Editing an antibody against a Paenibacillus SEC-C domain-containing protein

The target is a SEC-C domain-containing protein from Paenibacillus: MSKLGRNEPCHCGSGIKYKKCCMAKDEQTARDNRQQAAAANGTRSVQQSDLAGFINSQLTWSNPQYAELALQLSENMQADYTPDQTVMTVMVWHTYSTATSPSFRKMGVFCAALEFMASEVHGMNKNRNELAEKYEVSAATVQKRFQEISAFMMEQAEQTQSA

The starting antibody Fv, numbered sequentially along each chain, is: VH: EVQLVESGGGLVQPGGSLRLSCAASGFEFNLDDYNWVRQAPGKGLEWVANIRFYLNTTYYVDSVRGRFTISRDNAKNSLYLQMNSLRAEDTAVYYCAREIEIFIELEFVKYFYWGQGTLVTVSS VL: DIQMTQSPSTLSASVGDRVTITCRASQSIGSDLAWYQQKPRKAPKLLIYKADILKSGVPSRFSGSGSGTEFTLTISSLQPDDFATYYCQQLYDYPYTFGGGTKVEIK

Backbone model:
Amino acid sequence: MSKLGRNEPCHCGSGIKYKKCCMAKDEQTARDNRQQAAAANGTRSVQQSDLAGFINSQLTWSNPQYAELALQLSENMQADYTPDQTVMTVMVWHTYSTATSPSFRKMGVFCAALEFMASEVHGMNKNRNELAEKYEVSAATVQKRFQEISAFMMEQAEQTQSA
Amino acid sequence: EVQLVESGGGLVQPGGSLRLSCAASGFEFNLDDYNWVRQAPGKGLEWVANIRFYLNTTYYVDSVRGRFTISRDNAKNSLYLQMNSLRAEDTAVYYCAREIEIFIELEFVKYFYWGQGTLVTVSS
Amino acid sequence: DIQMTQSPSTLSASVGDRVTITCRASQSIGSDLAWYQQKPRKAPKLLIYKADILKSGVPSRFSGSGSGTEFTLTISSLQPDDFATYYCQQLYDYPYTFGGGTKVEIK
Repeated sequence: MSKLGRNEPCHCGSGIKYKKCCMAKDEQTARDNRQQAAAANGTRSVQQSDLAGFINSQLTWSNPQYAELALQLSENMQADYTPDQTVMTVMVWHTYSTATSPSFRKMGVFCAALEFMASEVHGMNKNRNELAEKYEVSAATVQKRFQEISAFMMEQAEQTQSA
Repeated sequence: EVQLVESGGGLVQPGGSLRLSCAASGFEFNLDDYNWVRQAPGKGLEWVANIRFYLNTTYYVDSVRGRFTISRDNAKNSLYLQMNSLRAEDTAVYYCAREIEIFIELEFVKYFYWGQGTLVTVSS
Repeated sequence: DIQMTQSPSTLSASVGDRVTITCRASQSIGSDLAWYQQKPRKAPKLLIYKADILKSGVPSRFSGSGSGTEFTLTISSLQPDDFATYYCQQLYDYPYTFGGGTKVEIK
């Protein structure tokens, strides 16, 4: 049986392209199966304590506040996200903060936006209100910072493709 | 200009050793994952090894595990492949490859960016 | 290991022909598939990533489709520059395996 292409009508019957409908959920199931197999193998498992070491020792931060944010974010994500999902989110923050030198009074404004991005990428179905409450910021702030980070990452992707 | 330049290939006897290098320029070397891929003469592409930026975690194809060691030196912007106990079937052009990851449509997608290759011939 | 079966292994075509190359994975890889073009004594060059996204600078006559286990690369109107060997690669899980290649030759 052939599998759906990204631009074909979704298998759920909605009439929407697969990539805009169920693909994120289906890819989440596939990623979950990969992570389960990797944990059973042992050679691809990453312990949570290794993540703090990575942030503090292997990464170089332009401002110690950005490292502190990464540590808080990684701790707050450990309940719902795998270590690999958290590493990806930390690398987004590292890239963004290094390039843009953002200012903030509360780490929660970027933690919420970054976790929202991780939730969208990995199909976790967390919404902006839920994350706004978790990090004690407004949903409008979550959306604003998410849009800023997303626009930056897309601009980086365009530059990379042009090279 | 983004460049990956392999070197260190040559003729070596079975059981011998060789160290390949890959020099990177024109981009931030330190934050990426890197791969070695080989191609035997007249044959297809075979993935050989990977080293991640995250904790320098390494992976190998079964046929080289225990004989080959991938490593990186961030100060020199260089990737290495130490090949020991070489066999005739290791004869190939060896490519280094940068693992590109970009953000598109709320997804991170990846592909390889390739160097030009270096020839390793294992022959008595 | 995920096996990638590519067909045909060789194909003869004329300039202007529509060319279709297929790649089948031994298990679902979602859309984590890239297509490369390789000319003699040169490194592979990326054409398509994530199964259907065209790399910047690659001519629009190239397109990709598929997900799961079945994938295709299509060249809508073959040009002289397109005579080369084409490879698919899965980037779903280690080892990141390749198809056996398809050599496109001038008829």

Every structure and effect described here is computed rather than measured.

How does combining heavy Glu105Tyr, heavy Tyr111Asp and light Tyr92Ile change predicted affinity? It probably leaves it unchanged, and the start remains the running best. Heavy Glu105 loses its salt bridge to target Lys19, and light Ile92 gives up the tyrosine's packing on target Ala30 and Arg34. Heavy 111 hardly reached the target anyway. These contacts seem dispensable, though new ones elsewhere may compensate.

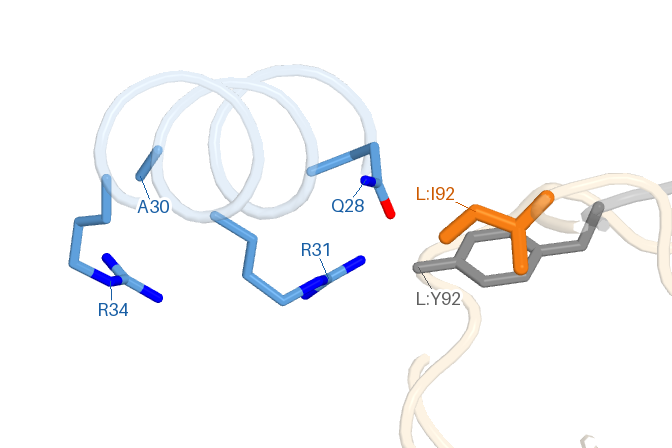
Light Tyr92Ile near target Ala30 and Arg34, with old side chains gray, new ones orange and target residues blue. Throughout, dashed lines are the polar contacts of just the one model drawn; the discussion ignores those that don't recur across predictions.

Is predicted binding diminished by heavy Arg52Lys, heavy Phe108Val and light Tyr49Asp? Yes, diminished. Lysine fails to keep heavy Arg52's salt bridge to target Asp84. Valine only grazes the greasy patch of target Met88, Val92 and Val121 that heavy Phe108 covered, and light 49 loses its hydrogen bond to target Gln161. Any of these losses could matter.

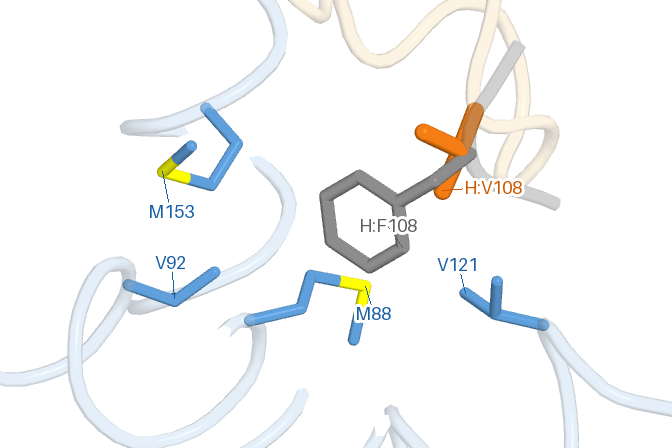
Heavy Phe108Val near target Met88, Val92 and Val121.

Do light Lys50Tyr, Ser56Tyr and Tyr92Ala make a stronger binder, a weaker one or no change? No change is predicted. Light Tyr50 keeps contact with target Arg6 and adds Met23, while light 56 still just brushes target Gln161. Alanine surrenders most of light Tyr92's packing, again suggesting that this ring is optional.

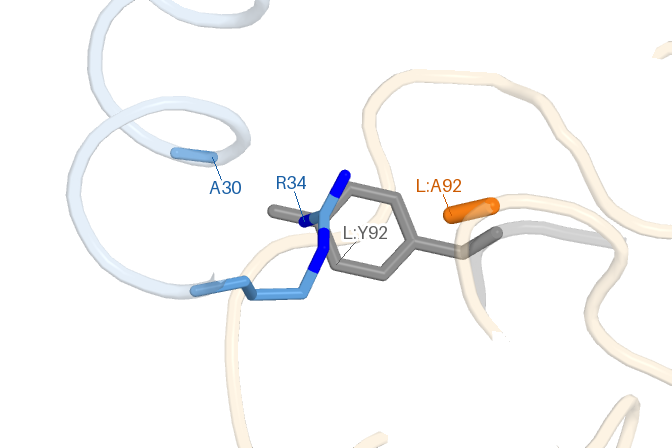
Light Tyr92Ala beside target Ala30 and Arg34.

What is the expected affinity change for heavy Leu31Ile, heavy Leu55Tyr and light Tyr92Phe? A decrease. Heavy Tyr55 adds hydrogen bonds to the backbone of target Asp50 and Phe54, but heavy 31 leaves target His94 and light Phe92 only skims target Ala30. Heavy Arg52's salt bridge also disappears, so the larger ring at heavy 55 may be disturbing its CDR-H2 loop.

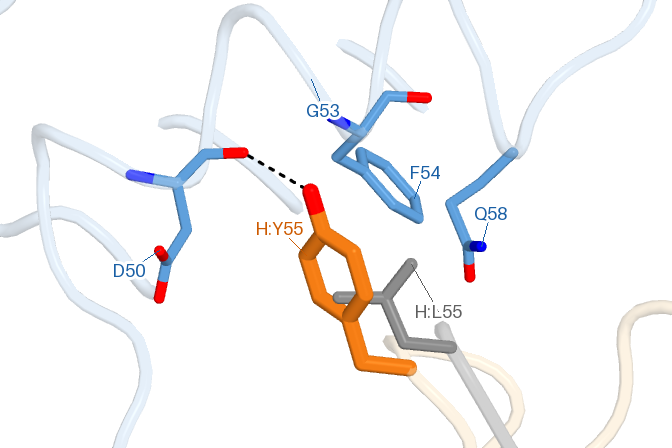
Heavy Leu55Tyr beside target Asp50, Phe54 and Gln58.

Is the mutant with heavy Ile102Gln, heavy Glu107Tyr and light Pro95Tyr expected to gain or lose affinity? It is expected to lose a great deal, and it has no reliable modelled placement. Heavy Ile102 had packed against target Ala157, Thr160 and Gln161, and heavy Glu107 had paired with target Arg6. Light Pro95 made no lasting contact but may shape its loop. The cause cannot be singled out.

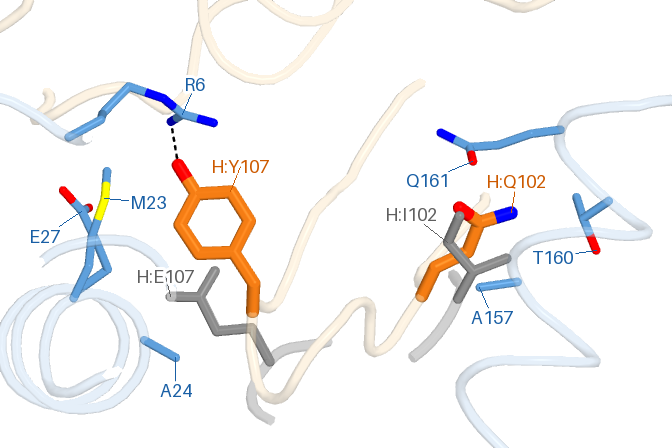
Heavy Ile102Gln and Glu107Tyr with target Arg6, Ala157, Thr160 and Gln161.

Would you estimate that heavy Phe103Asp, light Tyr49Asn and light Ser56Val strengthen, weaken or preserve binding? They weaken it greatly, by this prediction, again leaving no trustworthy pose. Heavy Phe103, in CDR-H3, lay among target Met117, Ser150, Met153 and Met154. Burying a charge among methionines is a plausible cause, although the light edits beside target Gln161 may contribute.

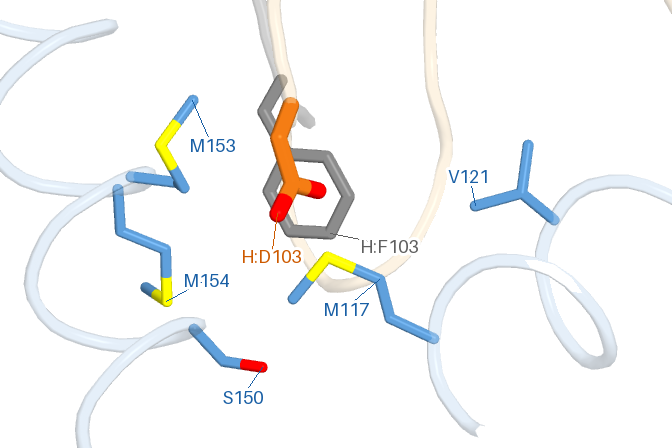
Heavy Phe103Asp near target Met117, Ser150, Met153 and Met154.

How do heavy Asp32His, Tyr54Phe and Glu107Gln change predicted affinity? They probably raise it, and this mutant becomes the running best. Without its hydroxyl, heavy 54 keeps target Val46, Phe54 and Val87 and adds Leu51, a nonpolar pocket that plausibly prefers phenylalanine. Heavy 32 has no steady contact either way, and heavy Gln107 drops the salt bridge to target Arg6. The credit cannot be divided among the three edits, and all carry forward.

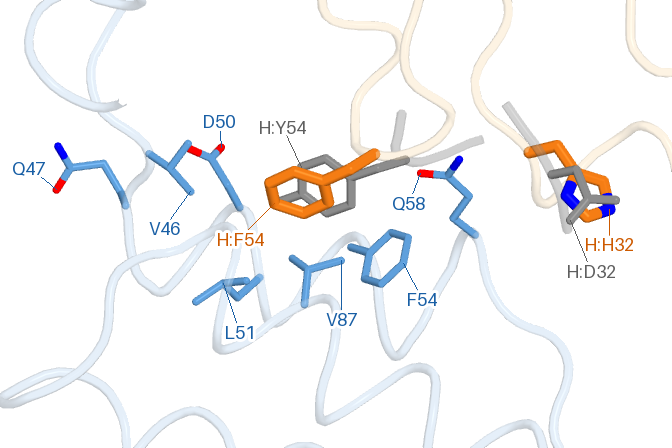
Heavy Tyr54Phe and Asp32His with target Val46, Leu51, Phe54 and Val87.

Is predicted binding diminished when heavy Leu55His, heavy Leu106Gln and light Asp93Gly are added? Yes, it falls below the running best. Heavy His55 gains a hydrogen bond to target Arg44, but polar heavy Gln106 loses the leucine's packing on target Phe146, and light Gly93 scarcely reaches target Arg34. The lost hydrophobic contact may outweigh the new bond.

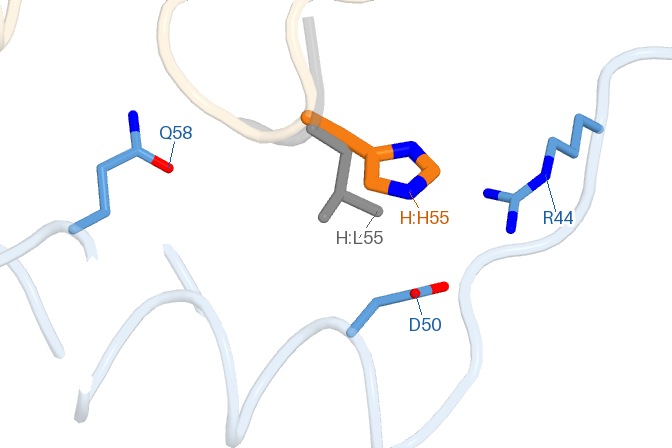
Heavy Leu55His beside target Arg44 and Asp50.

Where do heavy Phe53Tyr, heavy Thr58Gly and light Ser56Ile fall: stronger, weaker or unchanged? Unchanged, by prediction, though the pose shifts. Heavy Tyr53 keeps its ring against target Phe54 and Met91 and adds Val87, so a hydroxyl seems tolerable here. Heavy 58 stays off the target, and light 56 still rests on target Gln161.

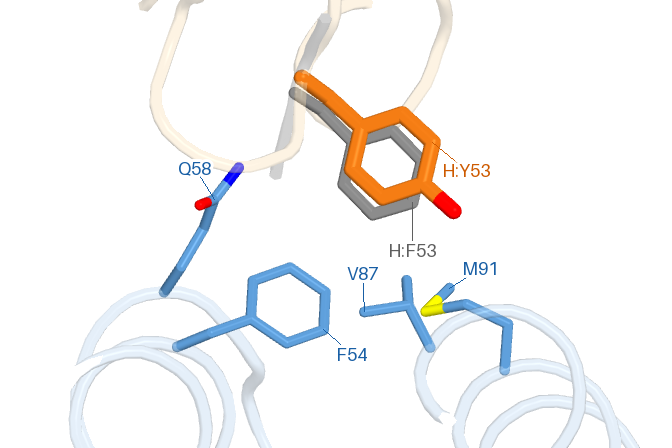
Heavy Phe53Tyr among target Phe54, Val87 and Met91.

What affinity change is expected from heavy Phe103Leu, light Asp52Ser and light Asp93Ser? None to speak of. Heavy Leu103 retains only target Met153, while the pose shifts and heavy Ile104 meets target Ala157. Light 52 has no steady contact before or after, and light 93 lets go of target Arg34. A smaller hydrophobic side chain apparently suffices at heavy 103.

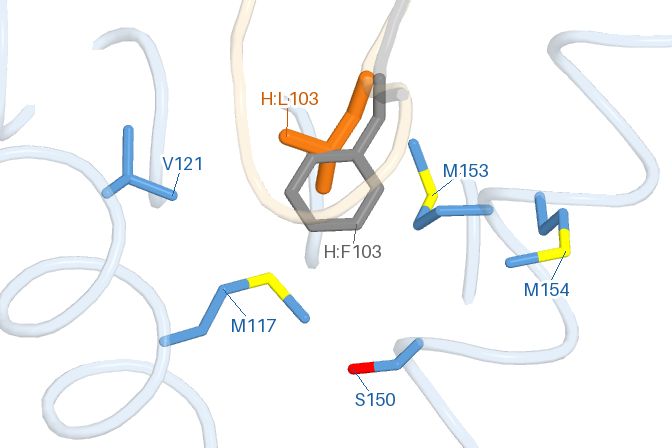
Heavy Phe103Leu near target Met117, Met153 and Met154.

Are heavy Phe53Gly, light Tyr49Ile and light Ser56Asp expected to enhance or reduce affinity? They are expected to reduce it. Glycine keeps heavy 53's backbone hydrogen bond to target Gln58 but has no ring to lay on target Phe54 and Met91. Light Ile49 loses the tyrosine's hydrogen bond and most of its packing with target Gln161, which light Asp56 still touches. Both lost rings are reasonable suspects.

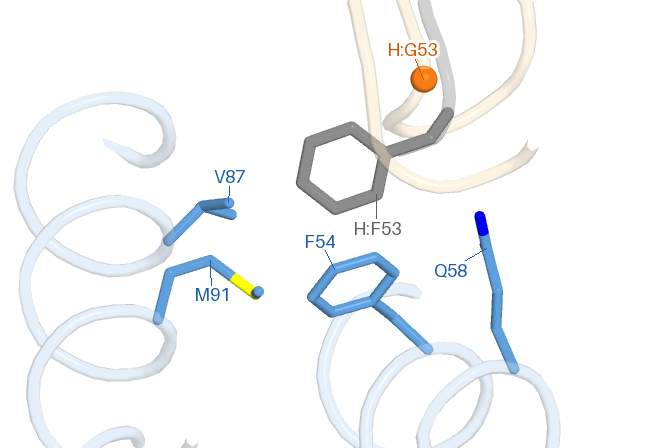
Heavy Phe53Gly near target Phe54, Gln58 and Met91.

By your best estimate, do heavy Phe108Tyr, light Lys50Leu and light Tyr92Glu strengthen, weaken or preserve binding? They are predicted to preserve it, so the running best stands. Heavy Tyr108 still covers target Met88, Val92 and Val121 and reaches His122, suggesting that the ring is what counts. Light 50 is by now off the target, and light 92 loses only target Ala30.

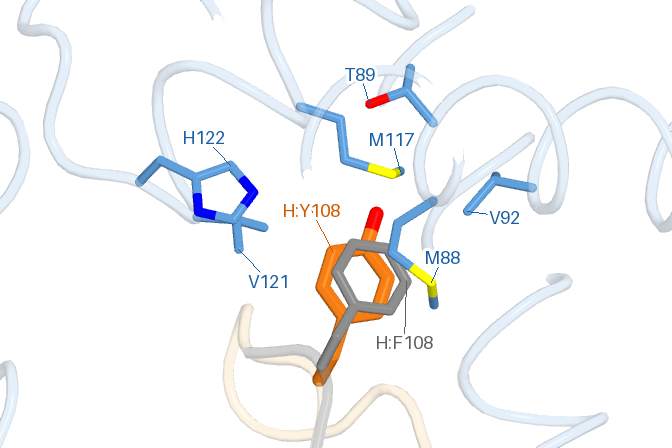
Heavy Phe108Tyr among target Met88, Val92, Val121 and His122.

How do heavy Thr57Glu, heavy Phe103Leu and light Asp52Ser change predicted affinity? They probably leave it where it was. Heavy Glu57 picks up target Thr43, and light 52 remains out of contact. Heavy Leu103 again holds only target Met153, while heavy Phe53 regains target Gln58 and Leu59, perhaps offsetting the loss.

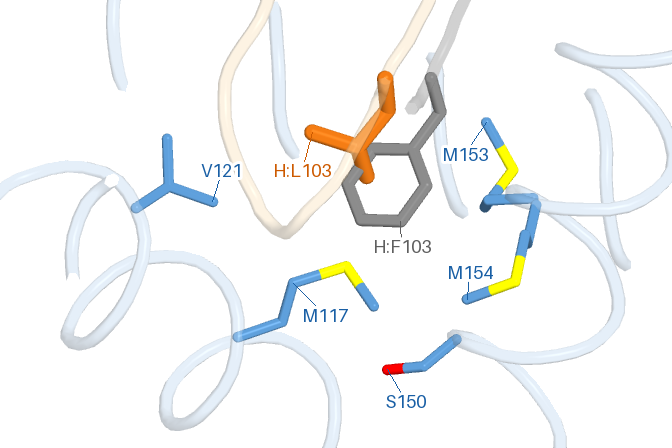
Heavy Phe103Leu with target Met117, Ser150, Met153 and Met154.

Is predicted binding diminished by heavy Phe54Trp, heavy Phe108Tyr and light Ser56Asp? Yes, diminished. Heavy Trp54 keeps its pocket, reaches target Pro83 and hydrogen-bonds to Asp84. Heavy Tyr108 leaves target Val92 but bonds to Gln28 and the Met88 backbone, and light Asp56 bonds to target Ser162. These added contacts do not explain the decline, though the pose shifts and heavy Phe103 loses target Ser150 and Met154.

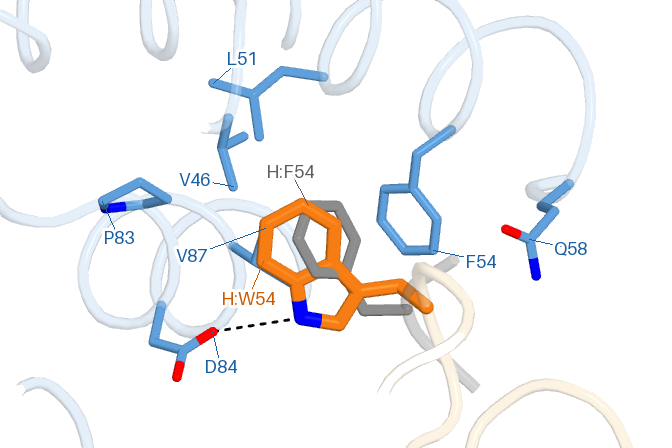
Heavy Phe54Trp among target Val46, Leu51, Phe54, Pro83, Asp84 and Val87.

Do heavy Ile102Leu, Phe103Leu and Phe108Trp give a stronger binder, a weaker one or no change? A stronger binder is predicted, and it becomes the running best. Heavy Leu102 keeps target Ala157 and Thr160, heavy Leu103 holds target Met117 and Met153, and heavy Trp108 covers target Met88 and Val92 but leaves Val121. Heavy Ile104 now packs on target Met154 and Ala157. Since heavy Phe103Leu brought no gain in earlier mutants, the benefit may come from the other edits or from refitting the loop as a whole.

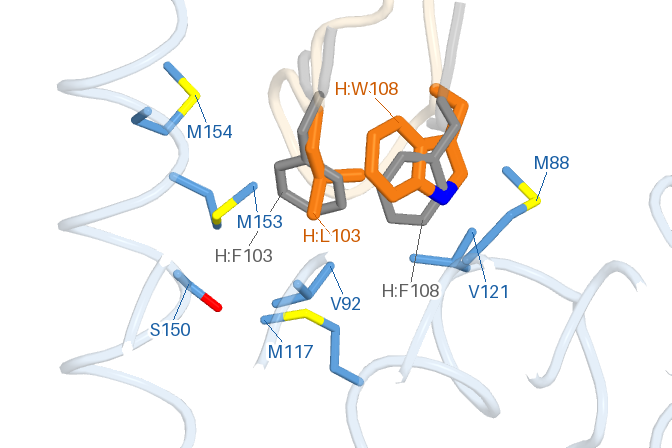
Heavy Phe103Leu and Phe108Trp near target Met88, Val92, Met117, Met153 and Met154.

That mutant is the overall best, predicted to bind far better than the start through a confidently modelled interface. It carries heavy Asp32His, Tyr54Phe, Ile102Leu, Phe103Leu, Glu107Gln and Phe108Trp: VH: EVQLVESGGGLVQPGGSLRLSCAASGFEFNLHDYNWVRQAPGKGLEWVANIRFFLNTTYYVDSVRGRFTISRDNAKNSLYLQMNSLRAEDTAVYYCAREIELLIELQWVKYFYWGQGTLVTVSS VL: DIQMTQSPSTLSASVGDRVTITCRASQSIGSDLAWYQQKPRKAPKLLIYKADILKSGVPSRFSGSGSGTEFTLTISSLQPDDFATYYCQQLYDYPYTFGGGTKVEIK

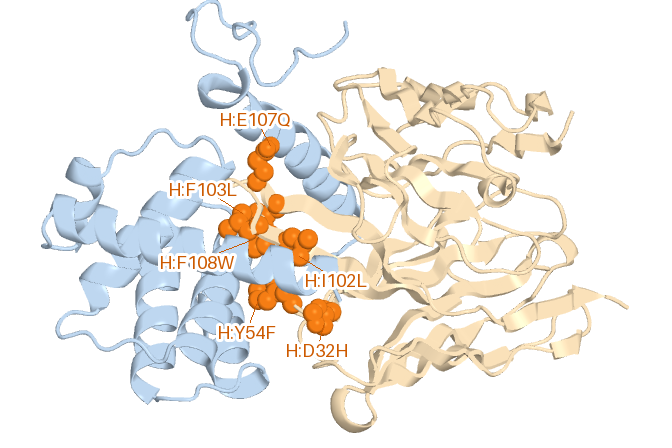
The final complex, with the target pale blue, the binder pale orange and side chains that differ from the start as orange spheres.

What does this target want? The predictions favor hydrophobic coverage of its helices by two heavy loops. In CDR-H2, they favor phenylalanine or tyrosine at heavy 53 against target Phe54 and Met91, phenylalanine at heavy 54 by target Val46, Leu51 and Val87, and leucine at heavy 55, with heavy Arg52 pairing with target Asp84. In CDR-H3, they favor nonpolar side chains at heavy 102 to 104 along target Met153 to Thr160, leucine at heavy 106 on target Phe146, and a large aromatic at heavy 108 over target Met88 and Val92. Light Tyr49 looks worth keeping for target Gln161, whereas light 92 and the salt bridges to target Arg6 and Lys19 appear negotiable.

Because edits came in groups, the warnings are inferences. The predictions disfavor polar or charged residues at heavy 102, 103 and 106, small ones at heavy 53 and 108, rings at heavy 55, and counting on extra hydrogen bonds to improve the fit.